# Fitting a minibinder to the bS18 acetyltransferase

A lone cysteine sat on a strand at the binding site, among greasy and charged neighbours. It belonged to our target, the [ribosomal protein bS18]-alanine N-acetyltransferase from Micrococcaceae.

The target sequence: MSVELRAMTAGDIPAVHQLETELFPEDAWPLAGFESELAQADTRKYWVYEDEGRVIGYAGLCTVLPISDVQTIAISPEYQGQGLGRKMMNLLIDTARELKALDVMLEVRFDNPTAINLYESLGFTTIHRRPRYYKGGIDALIMRLQLEKETNA

The starting binder, a helical protein of 74 residues: MTREELRRLVKRELKEFIEAHGLVDATAEEVYEAFLEAKDKSGDPEYERVHFFLKGYGSEEFLEEVLRELRAAQ

Predicted complex (target, then binder):
Amino acid sequence: MSVELRAMTAGDIPAVHQLETELFPEDAWPLAGFESELAQADTRKYWVYEDEGRVIGYAGLCTVLPISDVQTIAISPEYQGQGLGRKMMNLLIDTARELKALDVMLEVRFDNPTAINLYESLGFTTIHRRPRYYKGGIDALIMRLQLEKETNA
Amino acid sequence: MTREELRRLVKRELKEFIEAHGLVDATAEEVYEAFLEAKDKSGDPEYERVHFFLKGYGSEEFLEEVLRELRAAQ
């Protein structure tokens, strides 16, 4: 497999945005959204998957201690089902652990069982449901991975 | 910090936000909406932390508690 995982740079943004619009035609971030995320380097970290110069996936994490939040994660359909999503999620989780976060959090469409199953297999559990969070009235599940066990205070 | 310490920090920051924006008499929903707007304009990591807490641990009951405490202190 020639797929390489590396830090996202500003030069990647046009390709990332093109993939974003193909994958999320109703909920795509605008190009400026990715620019804003990369400009906030103190709290944001972003990566791309590259296959022979072509961006085929990306993800981003925002950490404001004690919480890390997965901002986005996407893999081109052609490359899905090959463990790339799990590998990227492990990178995000390891990054949150290195930064000393207590929890990793994310939002996912309730009608996306493939993603939900992946997150559950990594130890995430659903802690909340936000009605009509996505365009078209689609609920989000809020999922959390505890990096440290909760204790009674 | 512990999760309980986070809860206390978030409560303090929300009280300051509510007072600074004249929202003591607002509903929890109005406070939440005003906070999201301020967060989106600010870029302040402290607002991101408050948002992460509210998104993950429930906003309505918690905000009602914050408002009750503020009103009781008047």

Every structure and every verdict on binding here came from computation, and none from measurement.

The binder's first and third helices faced the target, with the third lying across the strands near that cysteine, Cys62. A script chose the mutations, and each candidate was built on, and compared with, the best design so far, which we'll call the incumbent.

## 1. Thr2Tyr

We began in the binder's opening loop, where Thr2 only grazed the target's Leu102. With tyrosine there, predicted binding went down.

The ring did pack against Leu102, and the binder's Tyr57 reached the target's Ile127. But next door, the binder's Arg3 lost its packing on Leu102 and its hydrogen bonds to the target backbone at Leu102 and Glu148. The ring may have crowded its neighbour.

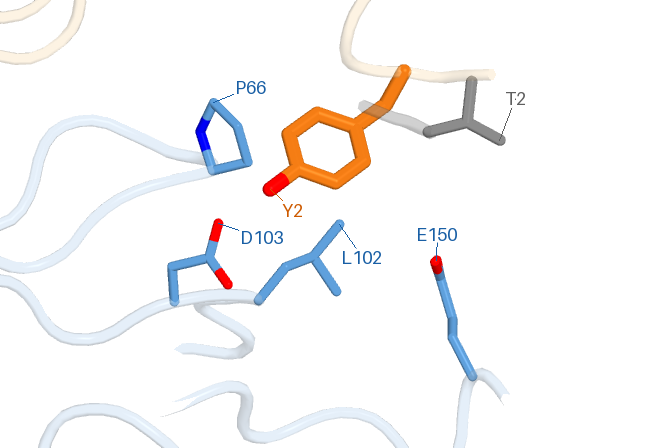
Thr2Tyr near the target's Pro66, Leu102, Asp103 and Glu150, with the old side chain gray, the new one orange and target residues blue. Throughout, dashed lines are the polar contacts of just the one model drawn; the text goes by what most predictions agree on, which may be fewer bonds.

## 2. Met1Ile

The binder's Met1 rested on the target's Pro66. Isoleucine in its place was expected to lower affinity.

It rested on the same proline, so the contacts didn't explain the loss. Perhaps a flexible, unbranched chain suited this end better.

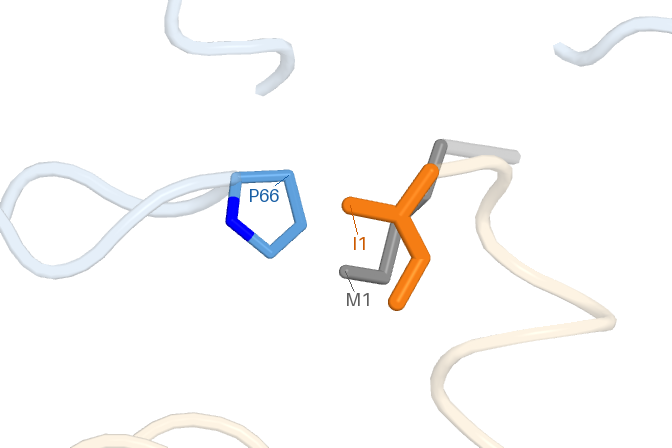
Met1Ile beside the target's Pro66.

## 3. Lys39Arg

Lys39, on the binder's second helix, had no lasting contact with the target. After the swap to arginine, the modelled interaction was essentially undisturbed, and the incumbent stayed.

Arginine made no lasting contact either, although the binder's Arg3 gained a salt bridge to the target's Glu150. Trading positive side chains away from the interface probably mattered little.

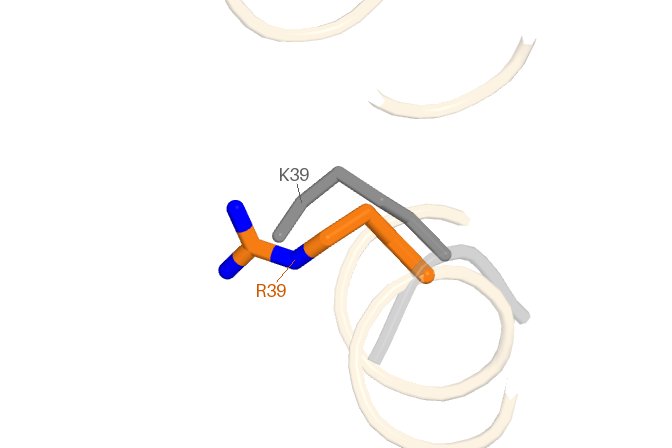
Lys39Arg, with no target residue near enough to draw.

## 4. Phe52Leu

On the binder's third helix, Phe52 lay against the target's Cys62, Val64, Ile67 and Asp69. The computed verdict on leucine was improved binding, and this candidate became the incumbent.

Leucine kept the same partners. Elsewhere, the binder's Glu48 took up packing on the target's Val64 as Pro45 eased off it, and the binder's Tyr57 packed on the target's Asp103. A smaller hydrophobic side chain plausibly let the helix settle more comfortably.

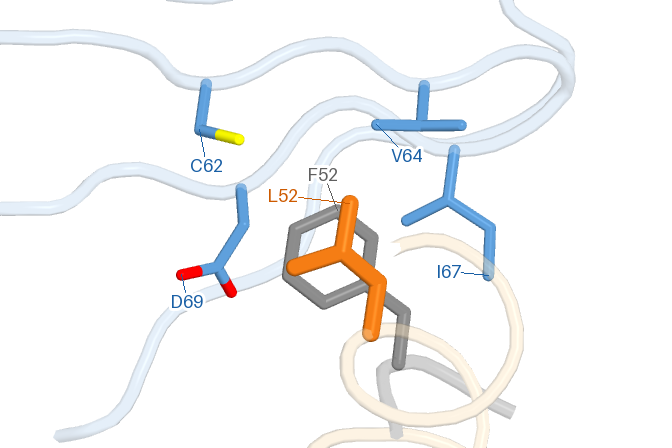
Phe52Leu against the target's Cys62, Val64, Ile67 and Asp69.

## 5. Arg3Tyr

Arg3, on the binder's first helix, was busy. It hydrogen-bonded to the target backbone at Leu102 and Glu148, packed on Leu102 and Glu150, and formed a salt bridge with Asp103, despite the target's positive Arg144 nearby. Against the incumbent, tyrosine was predicted to make a poorer binder.

It found no stable partner, and the binder's Tyr57 stopped packing on Asp103 and Arg144. A neutral ring apparently couldn't replace arginine's charge and hydrogen-bond donors.

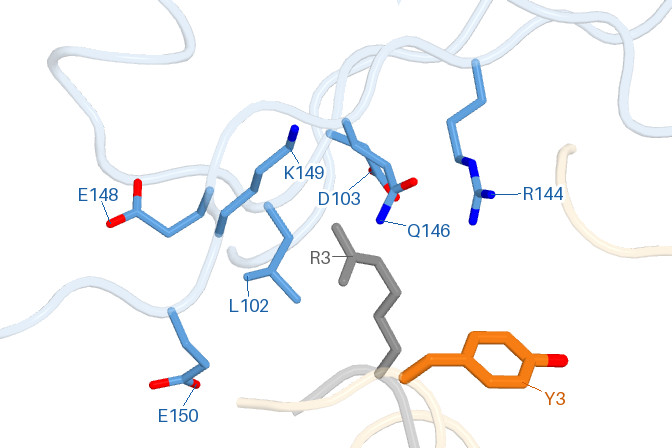
Arg3Tyr near the target's Leu102, Asp103, Arg144 and Glu148.

## 6. Pro45Leu

Early in the binder's third helix, Pro45 now just brushed the target's Val64. When leucine replaced it, predicted binding went up, and we had a new incumbent carrying Pro45Leu + Phe52Leu.

Leucine packed properly on Val64, probably because it reached farther than proline's compact ring. The gain came even though the binder's Arg3 and Tyr57 lost their packing on the target's Glu150 and Asp103, respectively.

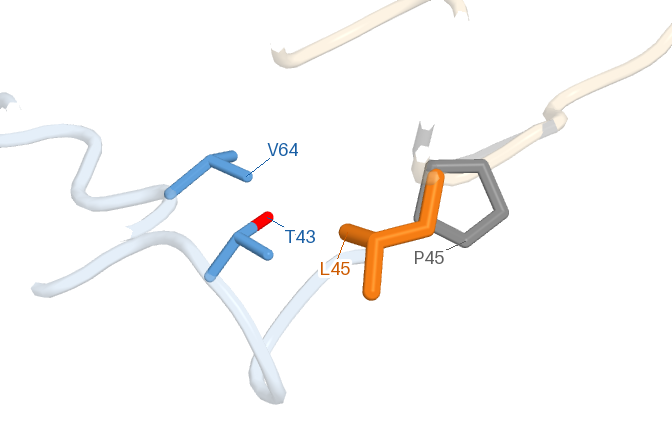
Pro45Leu beside the target's Thr43 and Val64.

## 7. Lys55Tyr

Farther along that helix, the binder's Lys55 lay against the target's Asp69 and Glu107, formed a salt bridge with Asp69, and made a backbone hydrogen bond to the target's Arg130. Tyrosine here was expected to lower affinity sharply.

It kept the backbone bond and both packed on and hydrogen-bonded to Glu107. But the salt bridge was gone, and the binder's Tyr57 let go of the target's Arg144. This acidic patch seemed to need a positive charge.

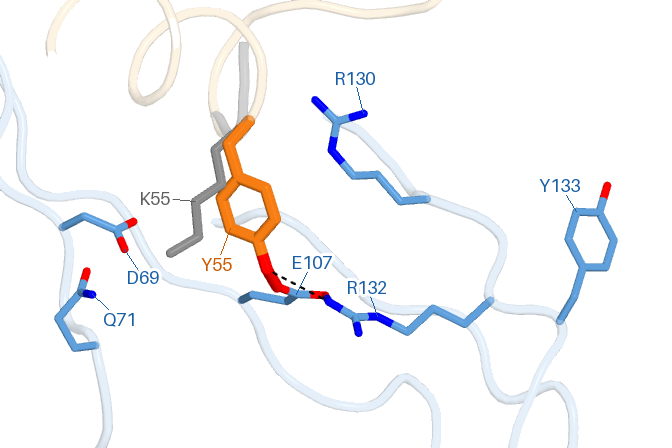
Lys55Tyr near the target's Asp69, Gln71, Glu107 and Arg130.

## 8. Leu52Tyr

The binder's Leu52 covered the target's Cys62, Val64, Ile67 and Asp69. With tyrosine substituted, the modelled interaction was badly undermined.

Tyrosine kept those partners and added a hydrogen bond to the target's Gln71, while the binder's Lys55 gained a salt bridge to Glu107. Yet the binder's Tyr57 lost its packing on the target's Ile67, Ile127 and Arg144. Since leucine had also beaten phenylalanine, a ring here was probably too bulky for the helix to sit well.

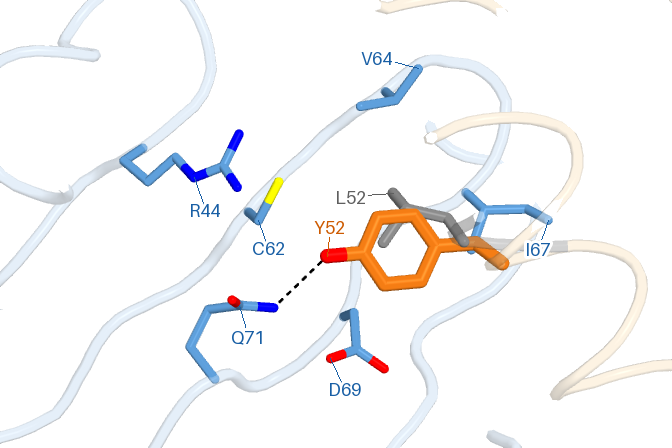
Leu52Tyr among the target's Cys62, Val64, Ile67, Asp69 and Gln71.

## 9. Arg3Gln

The binder's Arg3 still held the target's Asp103 and the backbone at Leu102 and Glu148. For glutamine, the computed verdict was weaker binding than the incumbent's.

Glutamine merely skimmed the target's Arg144. It could donate hydrogen bonds in principle, but was likely too short for these, and had no charge to offer Asp103.

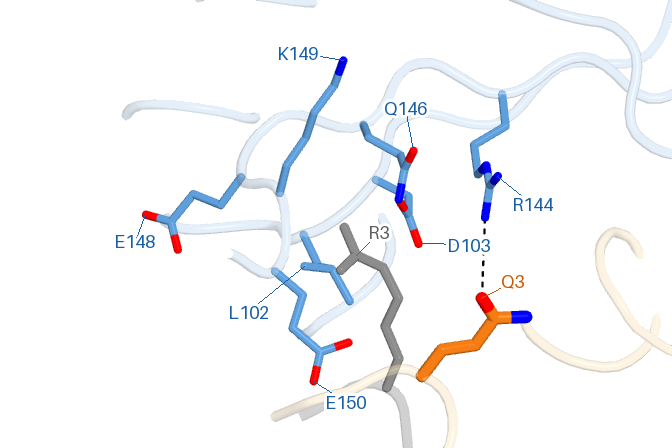
Arg3Gln near the target's Leu102, Asp103, Arg144 and Glu148.

## 10. Arg3Tyr

Tyrosine was tried again in place of the binder's Arg3 and its bonds to the target's Leu102, Asp103 and Glu148, now with Leu45 present. It was predicted to leave a poorer binder than the incumbent.

Again the ring had no lasting contact, and this time the binder's Tyr57 slipped off the target's Ile67. Better packing at position 45 apparently didn't make the arginine dispensable.

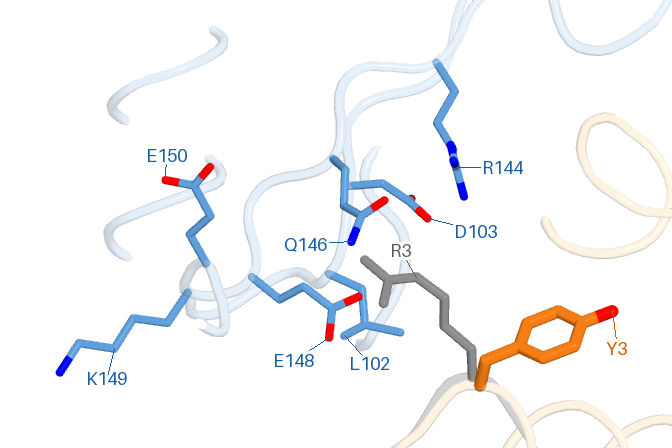
Arg3Tyr near the target's Leu102, Asp103, Glu148 and Glu150.

## 11. Thr2Tyr

The binder's Thr2, still grazing the target's Leu102, was also revisited with Leu45 present. Once tyrosine went in, predicted binding fell.

The ring only brushed the target's Leu102 and Asn152. The binder's Arg3 kept its bonds this time, so crowding of that neighbour couldn't account for both results, and the contacts left the cause open.

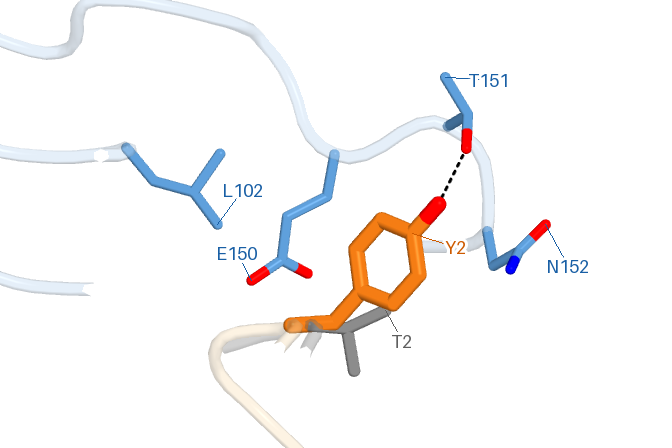
Thr2Tyr near the target's Leu102, Glu150, Thr151 and Asn152.

## 12. Arg3Pro

Next, proline replaced the binder's Arg3, the link to the target's Leu102, Asp103 and Glu148. This was expected to lower affinity greatly.

Proline held nothing steadily. The binder's Tyr57 left the target's Ile67, and its Gly58 lost a backbone hydrogen bond to the target's Arg130, though Lys55 gained a salt bridge to Glu107. Like the other replacements, proline gave up arginine's reach and charge, and it may also have altered the start of the helix.

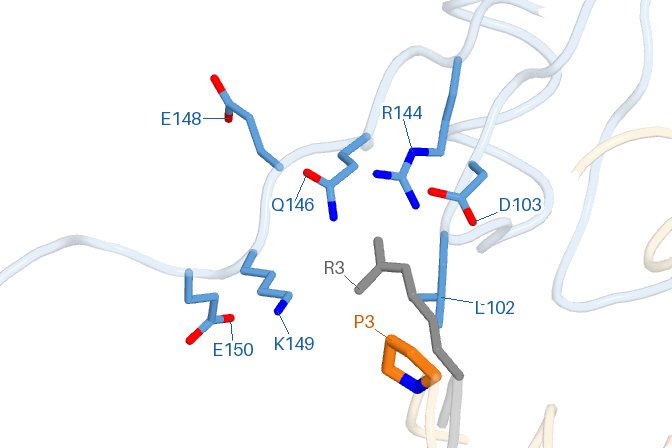
Arg3Pro near the target's Leu102, Asp103, Arg144 and Glu148.

## 13. Leu45Ser

The binder's Leu45 packed on the target's Val64. On changing it to serine, the modelled interaction was undermined.

Serine hardly reached the valine, much like proline before it. Both comparisons suggested that this spot rewarded a hydrophobic side chain long enough to cover Val64.

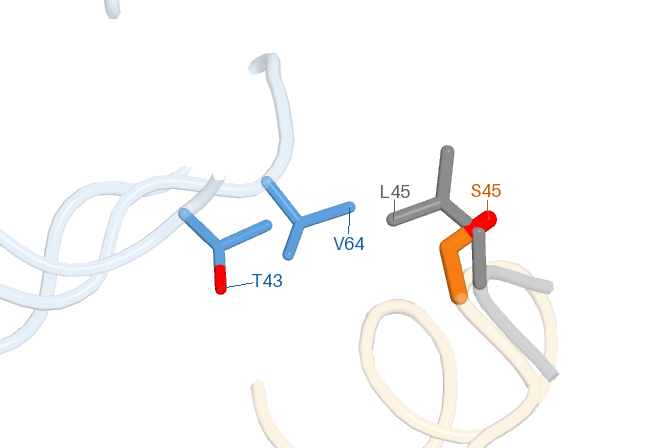
Leu45Ser beside the target's Thr43 and Val64.

## 14. Glu48Lys

One helical turn along, the binder's Glu48 formed a salt bridge with the target's Arg44. The computed verdict on lysine was weakened binding.

Lysine packed on the target's Val64 but put positive charge beside Arg44, the likeliest cause. The binder's Leu52, Tyr57 and Gly58 also lost contacts with the target's Cys62, Ile67 and Arg130, respectively. A new salt bridge from the binder's Lys55 to the target's Glu107 didn't compensate.

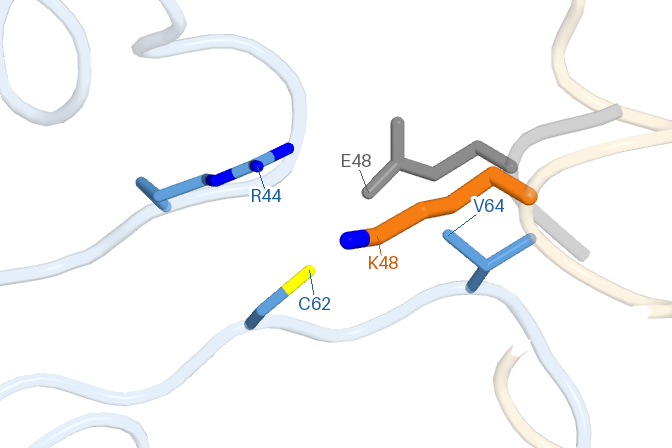
Glu48Lys near the target's Arg44, Cys62 and Val64.

## 15. Leu54Glu

Leu54, on the binder's third helix, engaged the target through a backbone hydrogen bond to Arg130. Against the incumbent, glutamate was predicted to make a far poorer binder.

That bond survived, and no salt bridge formed with Arg130. The only contact lost was the hydrogen bond from the binder's Arg3 to the target's Glu148, which hardly explained so large a drop. Leucine may have been supporting the binder's own fold.

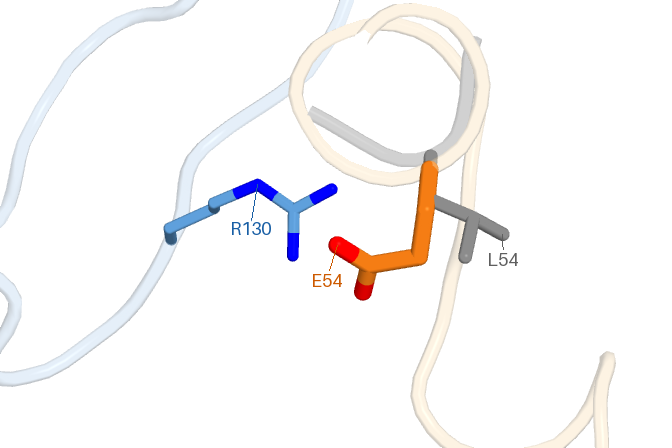
Leu54Glu beside the target's Arg130.

## 16. Gly56Leu

Gly56, also on the binder's third helix, lightly touched the target's Met105, Ile127, His128, Arg130 and Ile142. With leucine there, predicted binding rose, and the candidate became the incumbent, keeping Leu45 and Leu52.

The new side chain packed on the target's Ile67, Met105, Ile127 and Arg144, apparently filling a largely hydrophobic space that glycine had left empty. The binder's Leu52 and Lys55 also settled on Met105, and its Arg3 regained the target's Glu150. In exchange, Leu52 left Cys62, and the binder's Tyr57 lost its packing on Ile67 and its hydrogen bond to the target's Asp103.

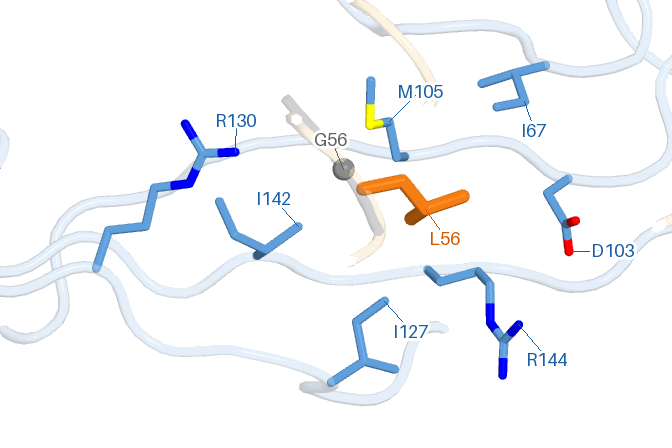
Gly56Leu among the target's Ile67, Met105, Ile127, Ile142 and Arg144.

## 17. Met1Asn

By now, the binder's Met1 only skimmed the target's Pro66 and Leu102. Asparagine in its place was expected to reduce affinity steeply.

It brushed the target's Ala153 instead, while the binder's Thr2 packed on Leu102. Such light contacts couldn't explain the size of the effect, though both replacements tried here pointed to a preference for methionine.

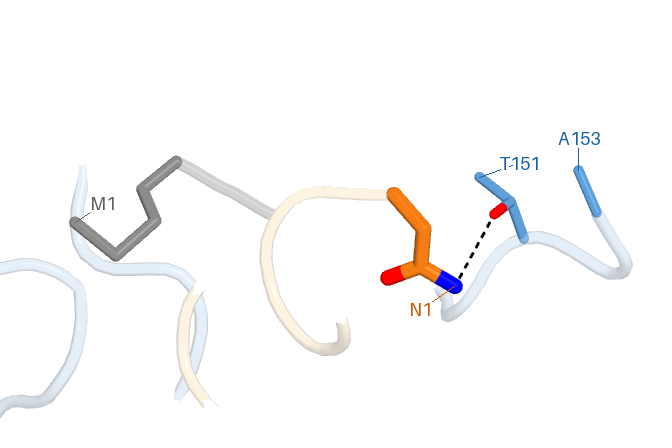
Met1Asn near the target's Thr151 and Ala153, with the old binder laid onto the new pose.

## 18. Lys55Glu

In this incumbent, the binder's Lys55 paired with the target's Asp69 and packed on Met105. With the charge reversed to glutamate, the modelled interaction was severely undermined.

Glutamate stayed on Met105 and even formed a salt bridge with the target's Arg130. But it gave up Asp69 and sat near the target's negative Glu107, while the binder's Arg3 and Leu52 lost their packing on Glu150 and Met105, respectively. As with tyrosine, losing the positive charge was the probable cause.

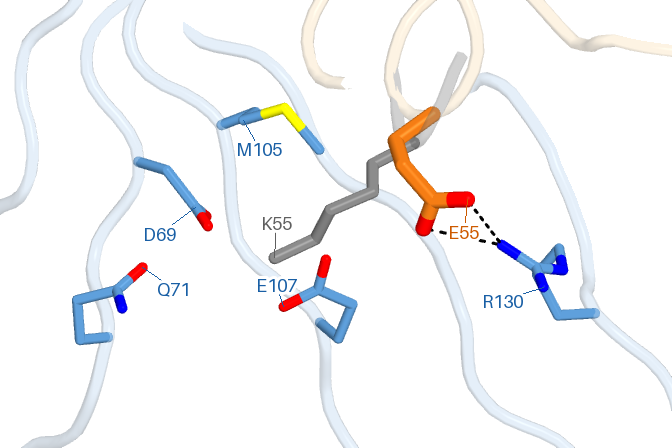
Lys55Glu near the target's Asp69, Met105, Glu107 and Arg130.

## What the target wanted

The best design carried Pro45Leu + Phe52Leu + Gly56Leu. It was predicted to bind far better than the starting design, with a confidently modelled interface.

Its sequence: MTREELRRLVKRELKEFIEAHGLVDATAEEVYEAFLEAKDKSGDLEYERVHLFLKLYGSEEFLEEVLRELRAAQ

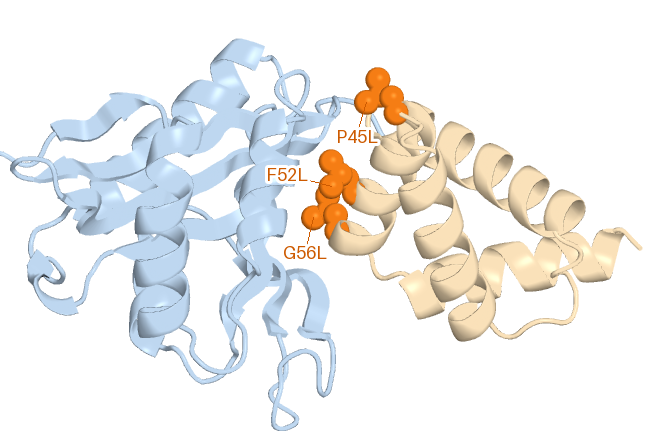
The final complex, with the target pale blue, the binder pale orange and the side chains that differ from the start as orange spheres.

The predictions favored a stripe of leucines along the binder's third helix. Position 45 covered the target's Val64, position 52 lay on Val64, Ile67, Asp69 and Met105, and position 56 fitted against Ile67, Met105, Ile127 and Arg144. The binder's Leu6 and Arg49 added contacts around the target's Val64 to Ile67, but were never varied.

Around that stripe, the predictions favored matched charges on the binder: arginine at 3 for the target's Asp103 and nearby backbone, glutamate at 48 for Arg44, and lysine at 55 for Asp69. They also preferred the binder's original Met1, Thr2 and Leu54, for less clear reasons.

They disfavored short side chains at binder positions 45 and 56, aromatic rings at 52, neutral residues at 3 and 55, and reversed charges at 48 and 55, even when the replacement picked up a new bond of its own.